# Minibinder designs against a Paenibacillus HD domain-containing protein

Target, possibly one domain of the full protein: MSLVYMKRSYPGIENVVEADKEDMCLFLMRKLWSHHRETYFHSVRVSALCAKLFDLYGISREKQETLLRSALLHDIGKLQIDKALLDKRGLLSKEEWNMLKGHCRNGTGILKAERLKDFVDMEIILYHHENLDGSGYYGLKQGNLSLGVKIIRVADSYDAMIHPRVYSRAKSADEIFDELQRLSGVHYDGDVVDALYQLNRLVKKLESQEATS

Starting minibinder, 93 residues: MEELLGRLSDGDTPYQPADFRLGDEEYSLHFAFRRDSRTGSVSFSLALSKDDDDSVSDDSYSDVAEFFRSRGYEASRVSYDGFRFLRVRPRRR

Co-folded model of the target and the binder:
């Protein structure tokens, strides 16, 4: 009777609906923002960059939704890493490195616990630090890496070099692409590096035109 | 604000949280764009924060919902295990 109406405990709220999986993604990103601002903004920038790369690859908008959620959430496992470790400068001990590398597996655990494993690409969450030559966190080689993983890997590295976490100097575009191109076929997919290079040149041209307007 | 509304309606990917002032209250506005893969329709979910870890009241969510409704949107409250969001979409014509 009246208890049900009074137990609608949010006065003035008649349009309360159940959360869906997109709301759960926003919830996780909100927690990441509170936990570590730099990781949150890095994740947002990587997702935006991947959207442009997926368009260049002609990936359908339907497939892009899953991949972009995965790019946005790729570092969500850092919620389980102490902020002090995320901010630490200088050499990390072997134990500290192992904890930091654990963010990939932590992320899969968080997404499973929130019932999101079928809403994202779990291979991106787990393998976004894999290198084509098998020198990455889990030793997977080129033949075992999806296109989505290869795209995120490049975009993640690019963002890390242009937006360093500490007071380190940001690298110029030339320095970044020298590094990416040097490791093409070793760490990075060469076609993805070329696509990012073309994208970077196009963006730079458009920004120059807007600045003169 | 008009820039934010334009980006939300264009269905861009989420970006840096926006400072949002409504009356005497100031919020950080966190949002996610939502795209219906079948129709291409765009909506968004948003959460309010105030000084990071603080939950924002139901009255504040109602005020922000009315702000969006006054601008041609449908806005619905979403609640999950003590967390609150606002789901916003263009009003049907």
């Amino acid at each position: 009777m009246s208890l049900v109406y009074m137990k609608r405990s949010y006065p003035g709220i008649e349009n309360v609906v159940e959360a869906d999986k997109e709301d759960m993604c926003l919830f996780l990103m909100r927690k990441l923002w509170s936990h570590h601002r730099e990781t949150y903004f890095h994740s947002v920038r990587v997702s935006a960059l991947c959207a442009k790369l997926f368009d260049l690859y002609g990936i359908s908008r339907e497939k892009q939704e899953t991949l972009l959620r995965s790019a946005l959430l790729h570092d969500i496992g850092k919620l389980q890493i102490d902020k002090a470790l995320l901010d630490k400068r200088g050499l990390l001990s072997k134990e500290e490195w192992n904890m930091l590398k654990g963010h990939c597996r932590n992320g899969t655990g968080i997404l499973k616990a929130e019932r999101l494993k079928d809403f994202v690409d779990m291979e991106i969450i787990l393998y976004h630090h894999e290198n084509l030559d098998g020198s990455g966190y889990y030793g997977l080689k080129q033949g075992n890496l999806s296109l989505g993983v290869k795209i995120i890997r490049v975009a993640d590295s690019y963002d890390a070099m242009i937006h360093p976490r500490v007071y380190s100097r940001a690298k110029s575009a030339d320095e970044i692409f020298d590094e990416l191109q040097r490791l093409s076929g070793v760490h990075y997919d060469g076609d993805v590096v070329d696509a990012l290079y073309q994208l970077n040149r196009l963006v730079k041209k458009l920004e120059s035109q807007e600045a003169t307007s | 604000m008009e820039e934010l509304l334009g980006r939300l309606s264009d269905g861009d990917t989420p970006y840096q949280p926006a400072d949002f002032r409504l009356g005497d209250e100031e919020y950080s506005l966190h949002f996610a764009f939502r795209r219906d893969s079948r129709t291409g329709s765009v909506s968004f979910s948003l959460a309010l924060s105030k000084d990071d870890d603080d939950s924002v009241s139901d009255d504040s969510y109602s005020d922000v919902a009315e702000f969006f409704r006054s601008r041609g949107y449908e806005a619905s409250r979403v609640s999950y295990d003590g967390f609150r969001f606002l789901r916003v979409r263009p009003r049907r014509r």

The site was mostly helical, and the binder met it mainly with its strands. On the target, it ran from a loop containing Val17 and Ala19, through an acidic patch (Asp20, Glu22, Asp23) and the hydrophobic Leu26 and Phe27, to the basic and aromatic Arg30, Trp33, Arg37, Tyr40 and Phe41.

All structures and changes in binding described here were computational predictions, not laboratory observations. Each design was made from and compared with the reference, meaning the best design up to that point. Replacements always refer to the binder.

Design 1. D19L, R77V and Y80F were made together. Asp19 had no stable contact, Arg77 made backbone hydrogen bonds with target Asn15 and Val17 and touched Val16, and Tyr80 lay against target Ala19 and Met24. The design ranked lower than the start and was dropped. No reliable pose emerged, so the contacts could not explain the loss.

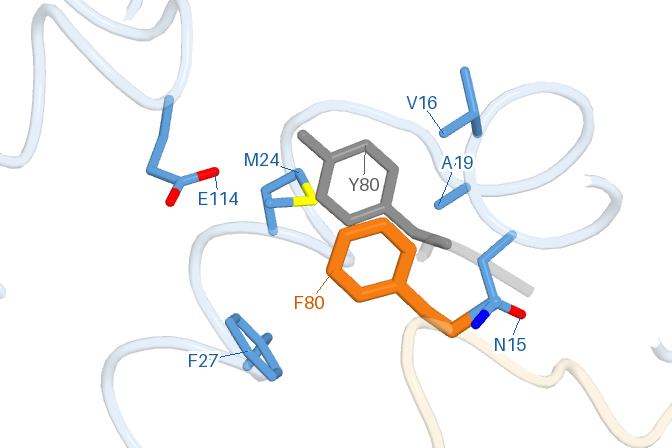
Y80F near target Ala19, Met24 and Phe27, with the old side chain in gray, the new one in orange and target residues in blue. The close-ups each come from a single predicted structure, whose polar contacts are dashed; the text follows the consensus of the predictions, so the two can differ.

Design 2. A47M lengthened a strand 3 side chain that had only grazed target Leu26. Predicted binding was essentially unchanged, and the start remained the reference. Met47 packed against target Leu26 and Arg30, so there appeared to be room for it, though filling that room brought no clear gain.

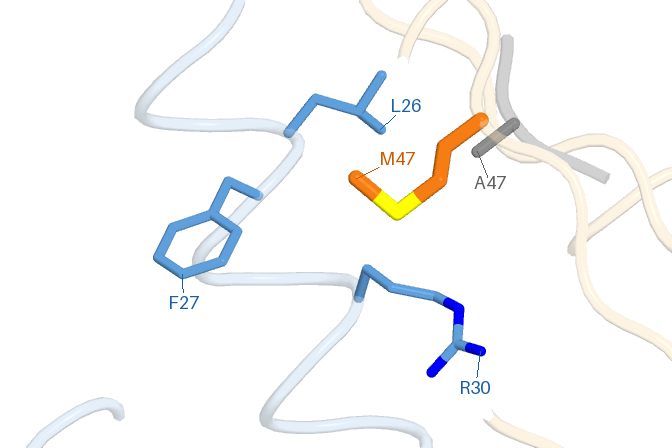
A47M beside target Leu26, Phe27 and Arg30.

Design 3. R34K replaced a strand 2 arginine that formed salt bridges with target Asp20 and Asp23 and touched Glu22. The design ranked about level with the reference and was not kept. Lys34 retained only the contact with target Glu22. Its positive charge may still have suited the acidic patch without direct pairing.

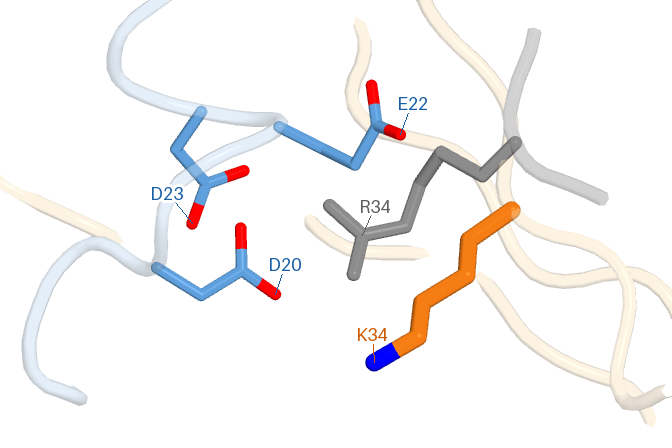
R34K with target Asp20, Glu22 and Asp23.

Design 4. Y80S and F83I replaced two aromatics: Tyr80 on strand 4, against target Ala19 and Met24, and Phe83 on strand 5, against target Phe27. Predicted affinity was lower, and the reference stood. The binder could not be placed with confidence, so a loss of hydrophobic packing was only a possible explanation.

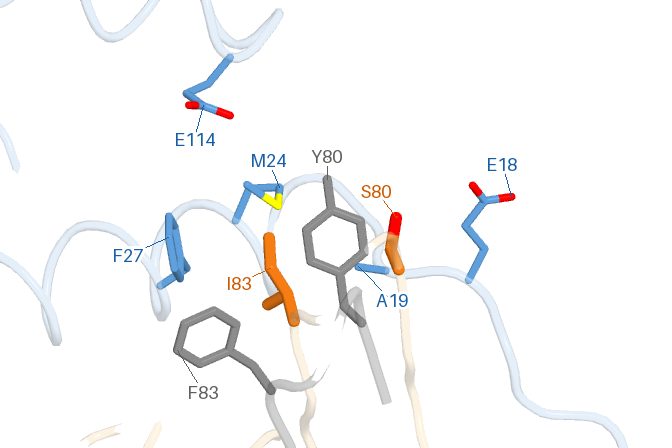
Y80S and F83I near target Ala19, Met24 and Phe27.

Design 5. This design combined D12K, A32M and D51E. The two loop aspartates had no lasting contacts, and Ala32 on strand 2 brushed target Leu26. It outperformed the start in silico and became the reference. In a shifted pose, Lys12 paired with target Asp55, Met32 packed against target Glu22 and Cys25, and Glu51 made a backbone hydrogen bond to target Arg37. Binder Tyr15 also reached target Tyr40 and Val44, while binder Asp52 lost its salt bridge to Arg37. The added contacts probably outweighed the losses, but no single replacement could be credited.

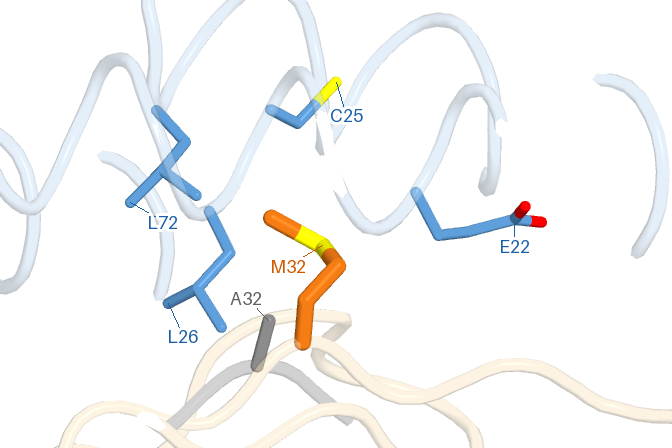
A32M among target Glu22, Cys25, Leu26 and Leu72.

Design 6. H30R changed a strand 2 histidine that touched target Arg30, Trp33 and Tyr40 and hydrogen-bonded to that tyrosine. The design was predicted to bind more weakly and was discarded. The new arginine kept the Trp33 and Tyr40 interactions but lost contact with target Arg30, and the salt bridge from binder Lys12 to target Asp55 was among the losses elsewhere. A long cationic side chain may have fitted poorly beside a target arginine.

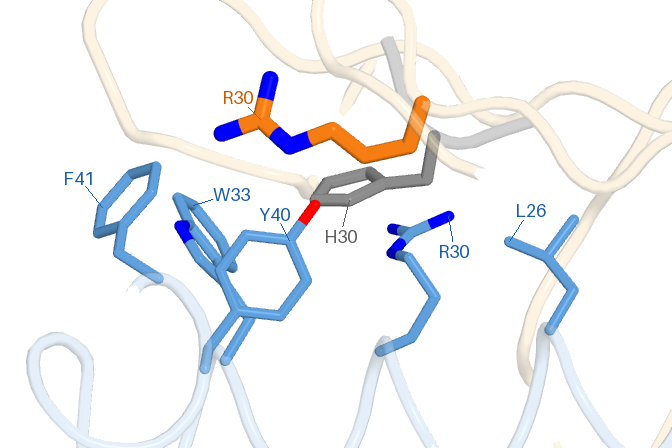
H30R next to target Arg30, Trp33 and Tyr40.

Design 7. F85I replaced a strand 5 phenylalanine resting on target Leu26 and Phe27. Predicted binding improved, and the replacement was carried forward. Ile85 touched target Asp23 and Leu26, and binder Arg77 gained a salt bridge to target Glu14. The smaller, beta-branched residue, a type well suited to strands, may have let the binder settle more comfortably against the helix.

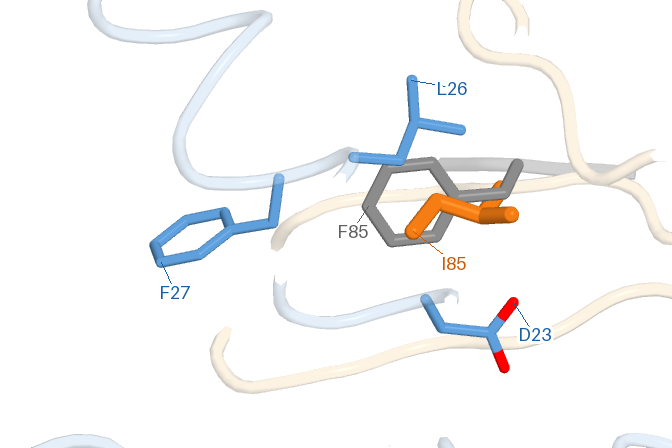
F85I with target Asp23, Leu26 and Phe27.

Design 8. Y15F removed the hydroxyl from a strand 1 tyrosine that was only loosely touching target Leu26, Met29, Tyr40, Val44 and Leu72. The design ranked higher and became the reference. Phe15 packed against all of these residues, and binder Thr13 picked up target Ala48. This largely nonpolar pocket probably accepted the ring more readily with no hydroxyl to bury.

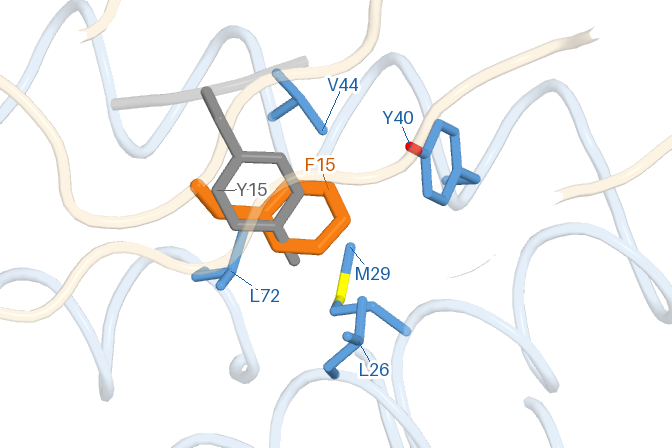
Y15F, with the old binder laid onto the new pose, among target Leu26, Met29, Tyr40, Val44 and Leu72.

Design 9. P14I was paired with A47M. Pro14, in a loop, lay against target Leu68, and Ala47 against target Leu26. Predicted affinity was higher, and both replacements were kept. Ile14 spread across target Leu68, Arg69 and Leu72, while Met47 covered target Leu26, Phe27 and Arg30. Broader nonpolar packing was the likely reason. The neutral result of A47M in design 2 pointed toward Ile14, but the background had since changed, so either could have contributed.

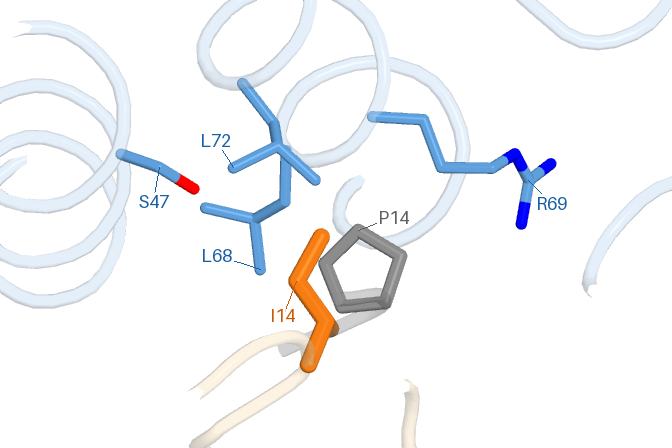
P14I near target Leu68, Arg69 and Leu72.

Design 10. The replacements were F15W, R34K and L46I. Phe15 occupied the nonpolar pocket, Arg34 paired with target Asp20, Glu22 and Asp23, and Leu46 on strand 3 skimmed target Leu26. Predicted binding was sharply reduced, and none was kept. The pose moved, Trp15 lacked the contact with target Tyr40, Lys34 kept a salt bridge only to target Asp20, and Ile46 remained peripheral. Tryptophan may have been too bulky for the pocket, especially as R34K alone had been tolerated earlier, but its effect was not isolated.

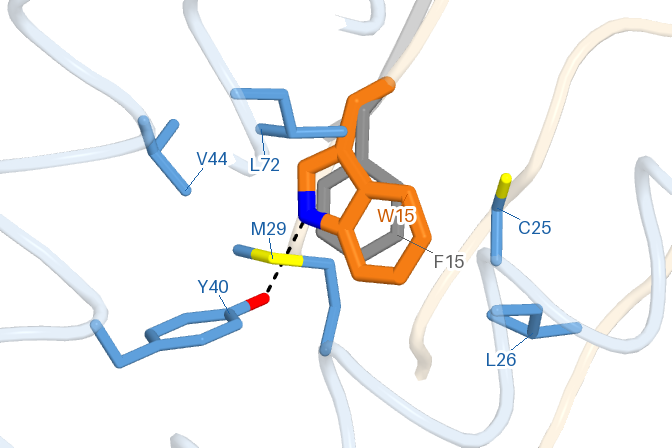
F15W among target Leu26, Met29, Tyr40, Val44 and Leu72.

Design 11. F15Y, H30I and E51L altered the pocket phenylalanine, the histidine hydrogen-bonded to target Tyr40, and the loop glutamate now paired with target Arg37. The design underperformed in silico by a wide margin, leaving the reference in place. The binder shifted, and Tyr15 lay against target Leu68, Arg69 and Leu72. Ile30 touched target Leu26, Met29 and Tyr40 without the hydrogen bond, and Leu51 could form no salt bridge. The displaced ring and the lost polar pairs probably shared the cost.

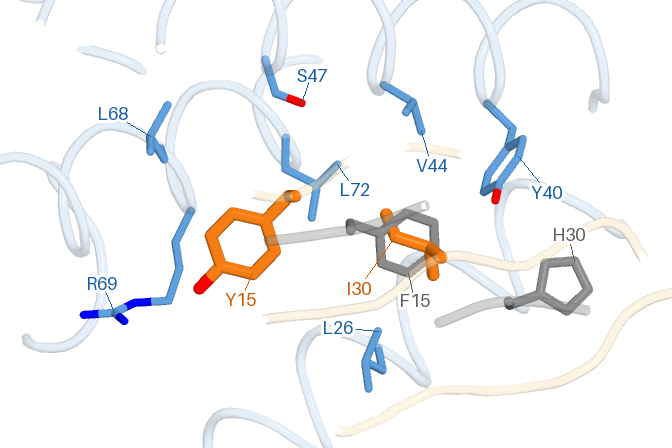
F15Y and H30I with target Leu26, Tyr40, Leu68, Arg69 and Leu72.

Design 12. F33L, R77V and D81K fell at sparsely engaged positions. Phe33 on strand 2 and Arg77 on strand 4 had no stable contacts in this reference, and the loop residue Asp81 grazed target Tyr10. The design was predicted to bind more tightly and became the reference. Lys81 lay against target Phe27 and paired with Glu114, whereas Leu33 and Val77 made only glancing contacts. As the pose shifted, binder Arg35 gained a salt bridge to target Glu65. The new charge pairs plausibly helped, although the replacements were not tested separately.

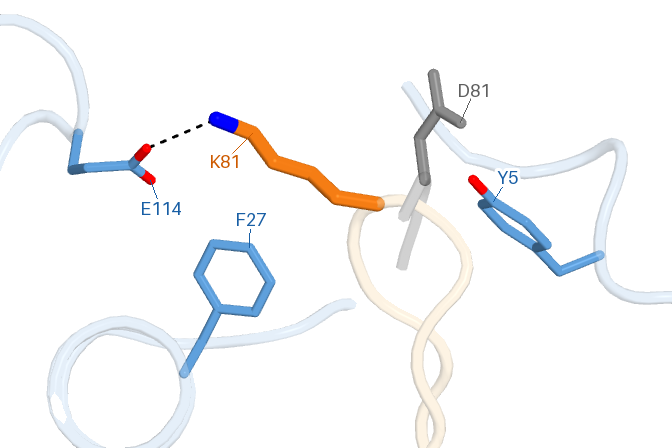
D81K, with the old binder laid onto the new pose, near target Tyr5, Phe27 and Glu114.

Design 13. F83M exchanged the strand 5 ring resting on target Phe27 for a flexible chain. Predicted affinity stayed about the same, and Phe83 was retained. In a shifted pose, Met83 touched target Phe27 and Arg30, suggesting that nonpolar packing here did not require an aromatic ring.

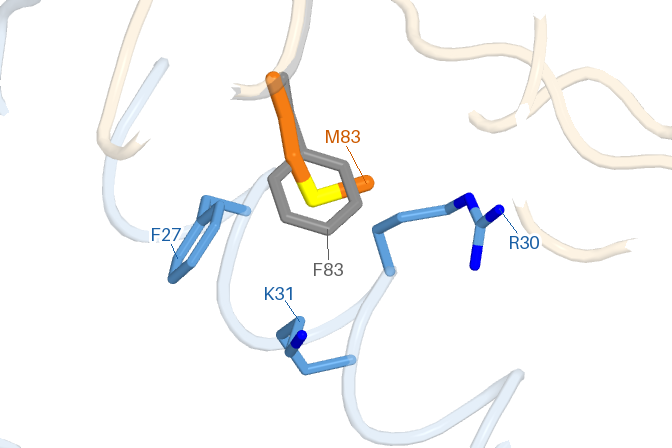
F83M beside target Phe27, Arg30 and Lys31.

Design 14. L48F enlarged a strand 3 residue whose backbone hydrogen-bonded to target Arg30. The design ranked lower and was set aside. The hydrogen bond survived, and binder Arg35 lost its packing against target Glu65. The local contacts did not explain the result, which may have been indirect.

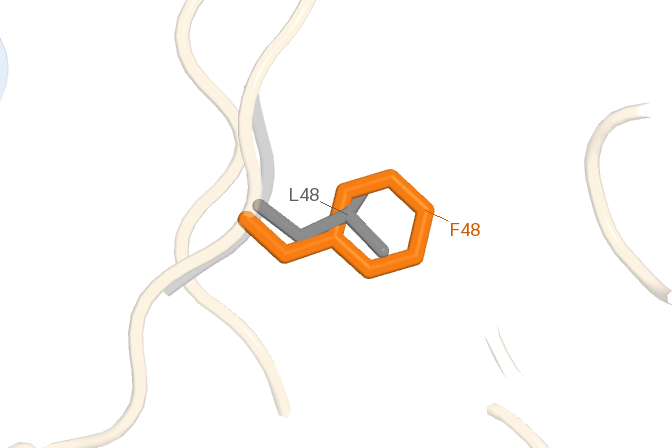
L48F, with no target residue close enough to be drawn.

Design 15. R34Y, K50S and D58A were combined. Arg34 paired with target Asp20 and Asp23 and touched Glu22, the loop residue Lys50 brushed target Trp33, and Asp58 on helix 2 had no stable contact. Predicted affinity was far lower, and the reference was kept. Tyr34 touched only target Glu22, Ser50 and Ala58 gained nothing, and binder Arg35 lost target Glu65 as the pose moved. Removing the positive charge facing the acidic patch was a likely cause, though not an isolated one.

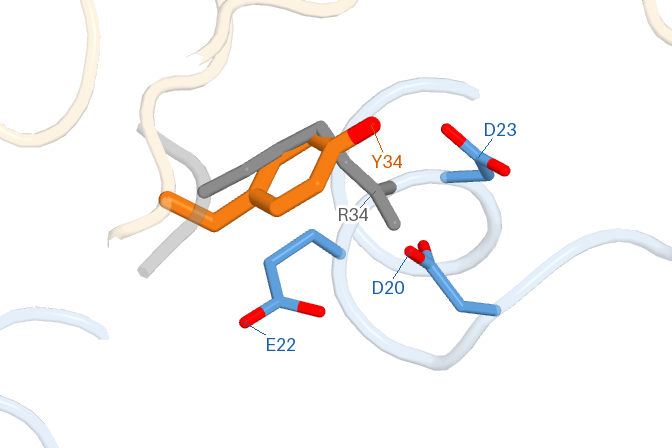
R34Y with target Asp20, Glu22 and Asp23.

Design 12 was the best overall and ranked far higher than the start. It carried D12K, P14I, Y15F, A32M, F33L, A47M, D51E, R77V, D81K and F85I.

Final sequence: MEELLGRLSDGKTIFQPADFRLGDEEYSLHFMLRRDSRTGSVSFSLMLSKEDDDSVSDDSYSDVAEFFRSRGYEASVVSYKGFRILRVRPRRR

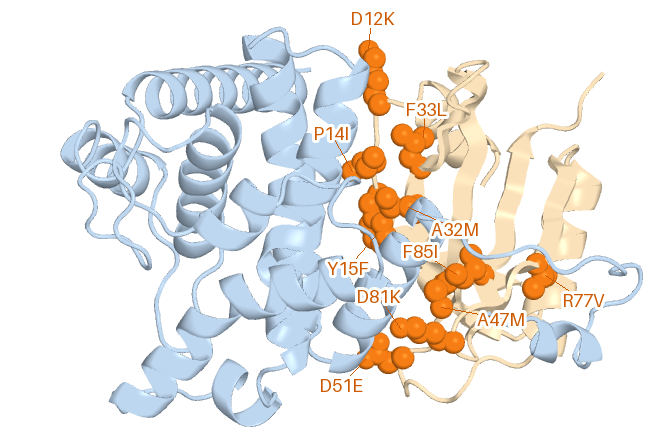
The final complex, with the target in pale blue, the binder in pale orange and side chains that differ from the start as orange spheres.

The predictions favored a nonpolar binder face with side chains of fitting size. The clearest cases, each tested alone, were Phe15 in the pocket of target Leu26, Met29, Tyr40, Val44 and Leu72, and the compact Ile85 near target Asp23. Binder Ile14 against target Leu68, and Met32 and Met47 around target Leu26, extended this face, although their gains came only in combinations. Binder Tyr80 and Phe83 covered target Phe27, with methionine an acceptable substitute at position 83.

Around that face, the predictions favored complementary polar groups: binder Arg34 and Arg87 at target Asp20 and Asp23, and binder His30 at target Tyr40. Binder Glu51, Lys81 and Arg35 paired with target Arg37, Glu114 and Glu65, respectively. Single replacements argued against tyrosine at binder position 15, arginine at 30 and phenylalanine at 48. Less certainly, combined replacements argued against tryptophan at 15, an uncharged residue at 34, nonpolar residues at 30 and 51, and shrinking 80 and 83 together.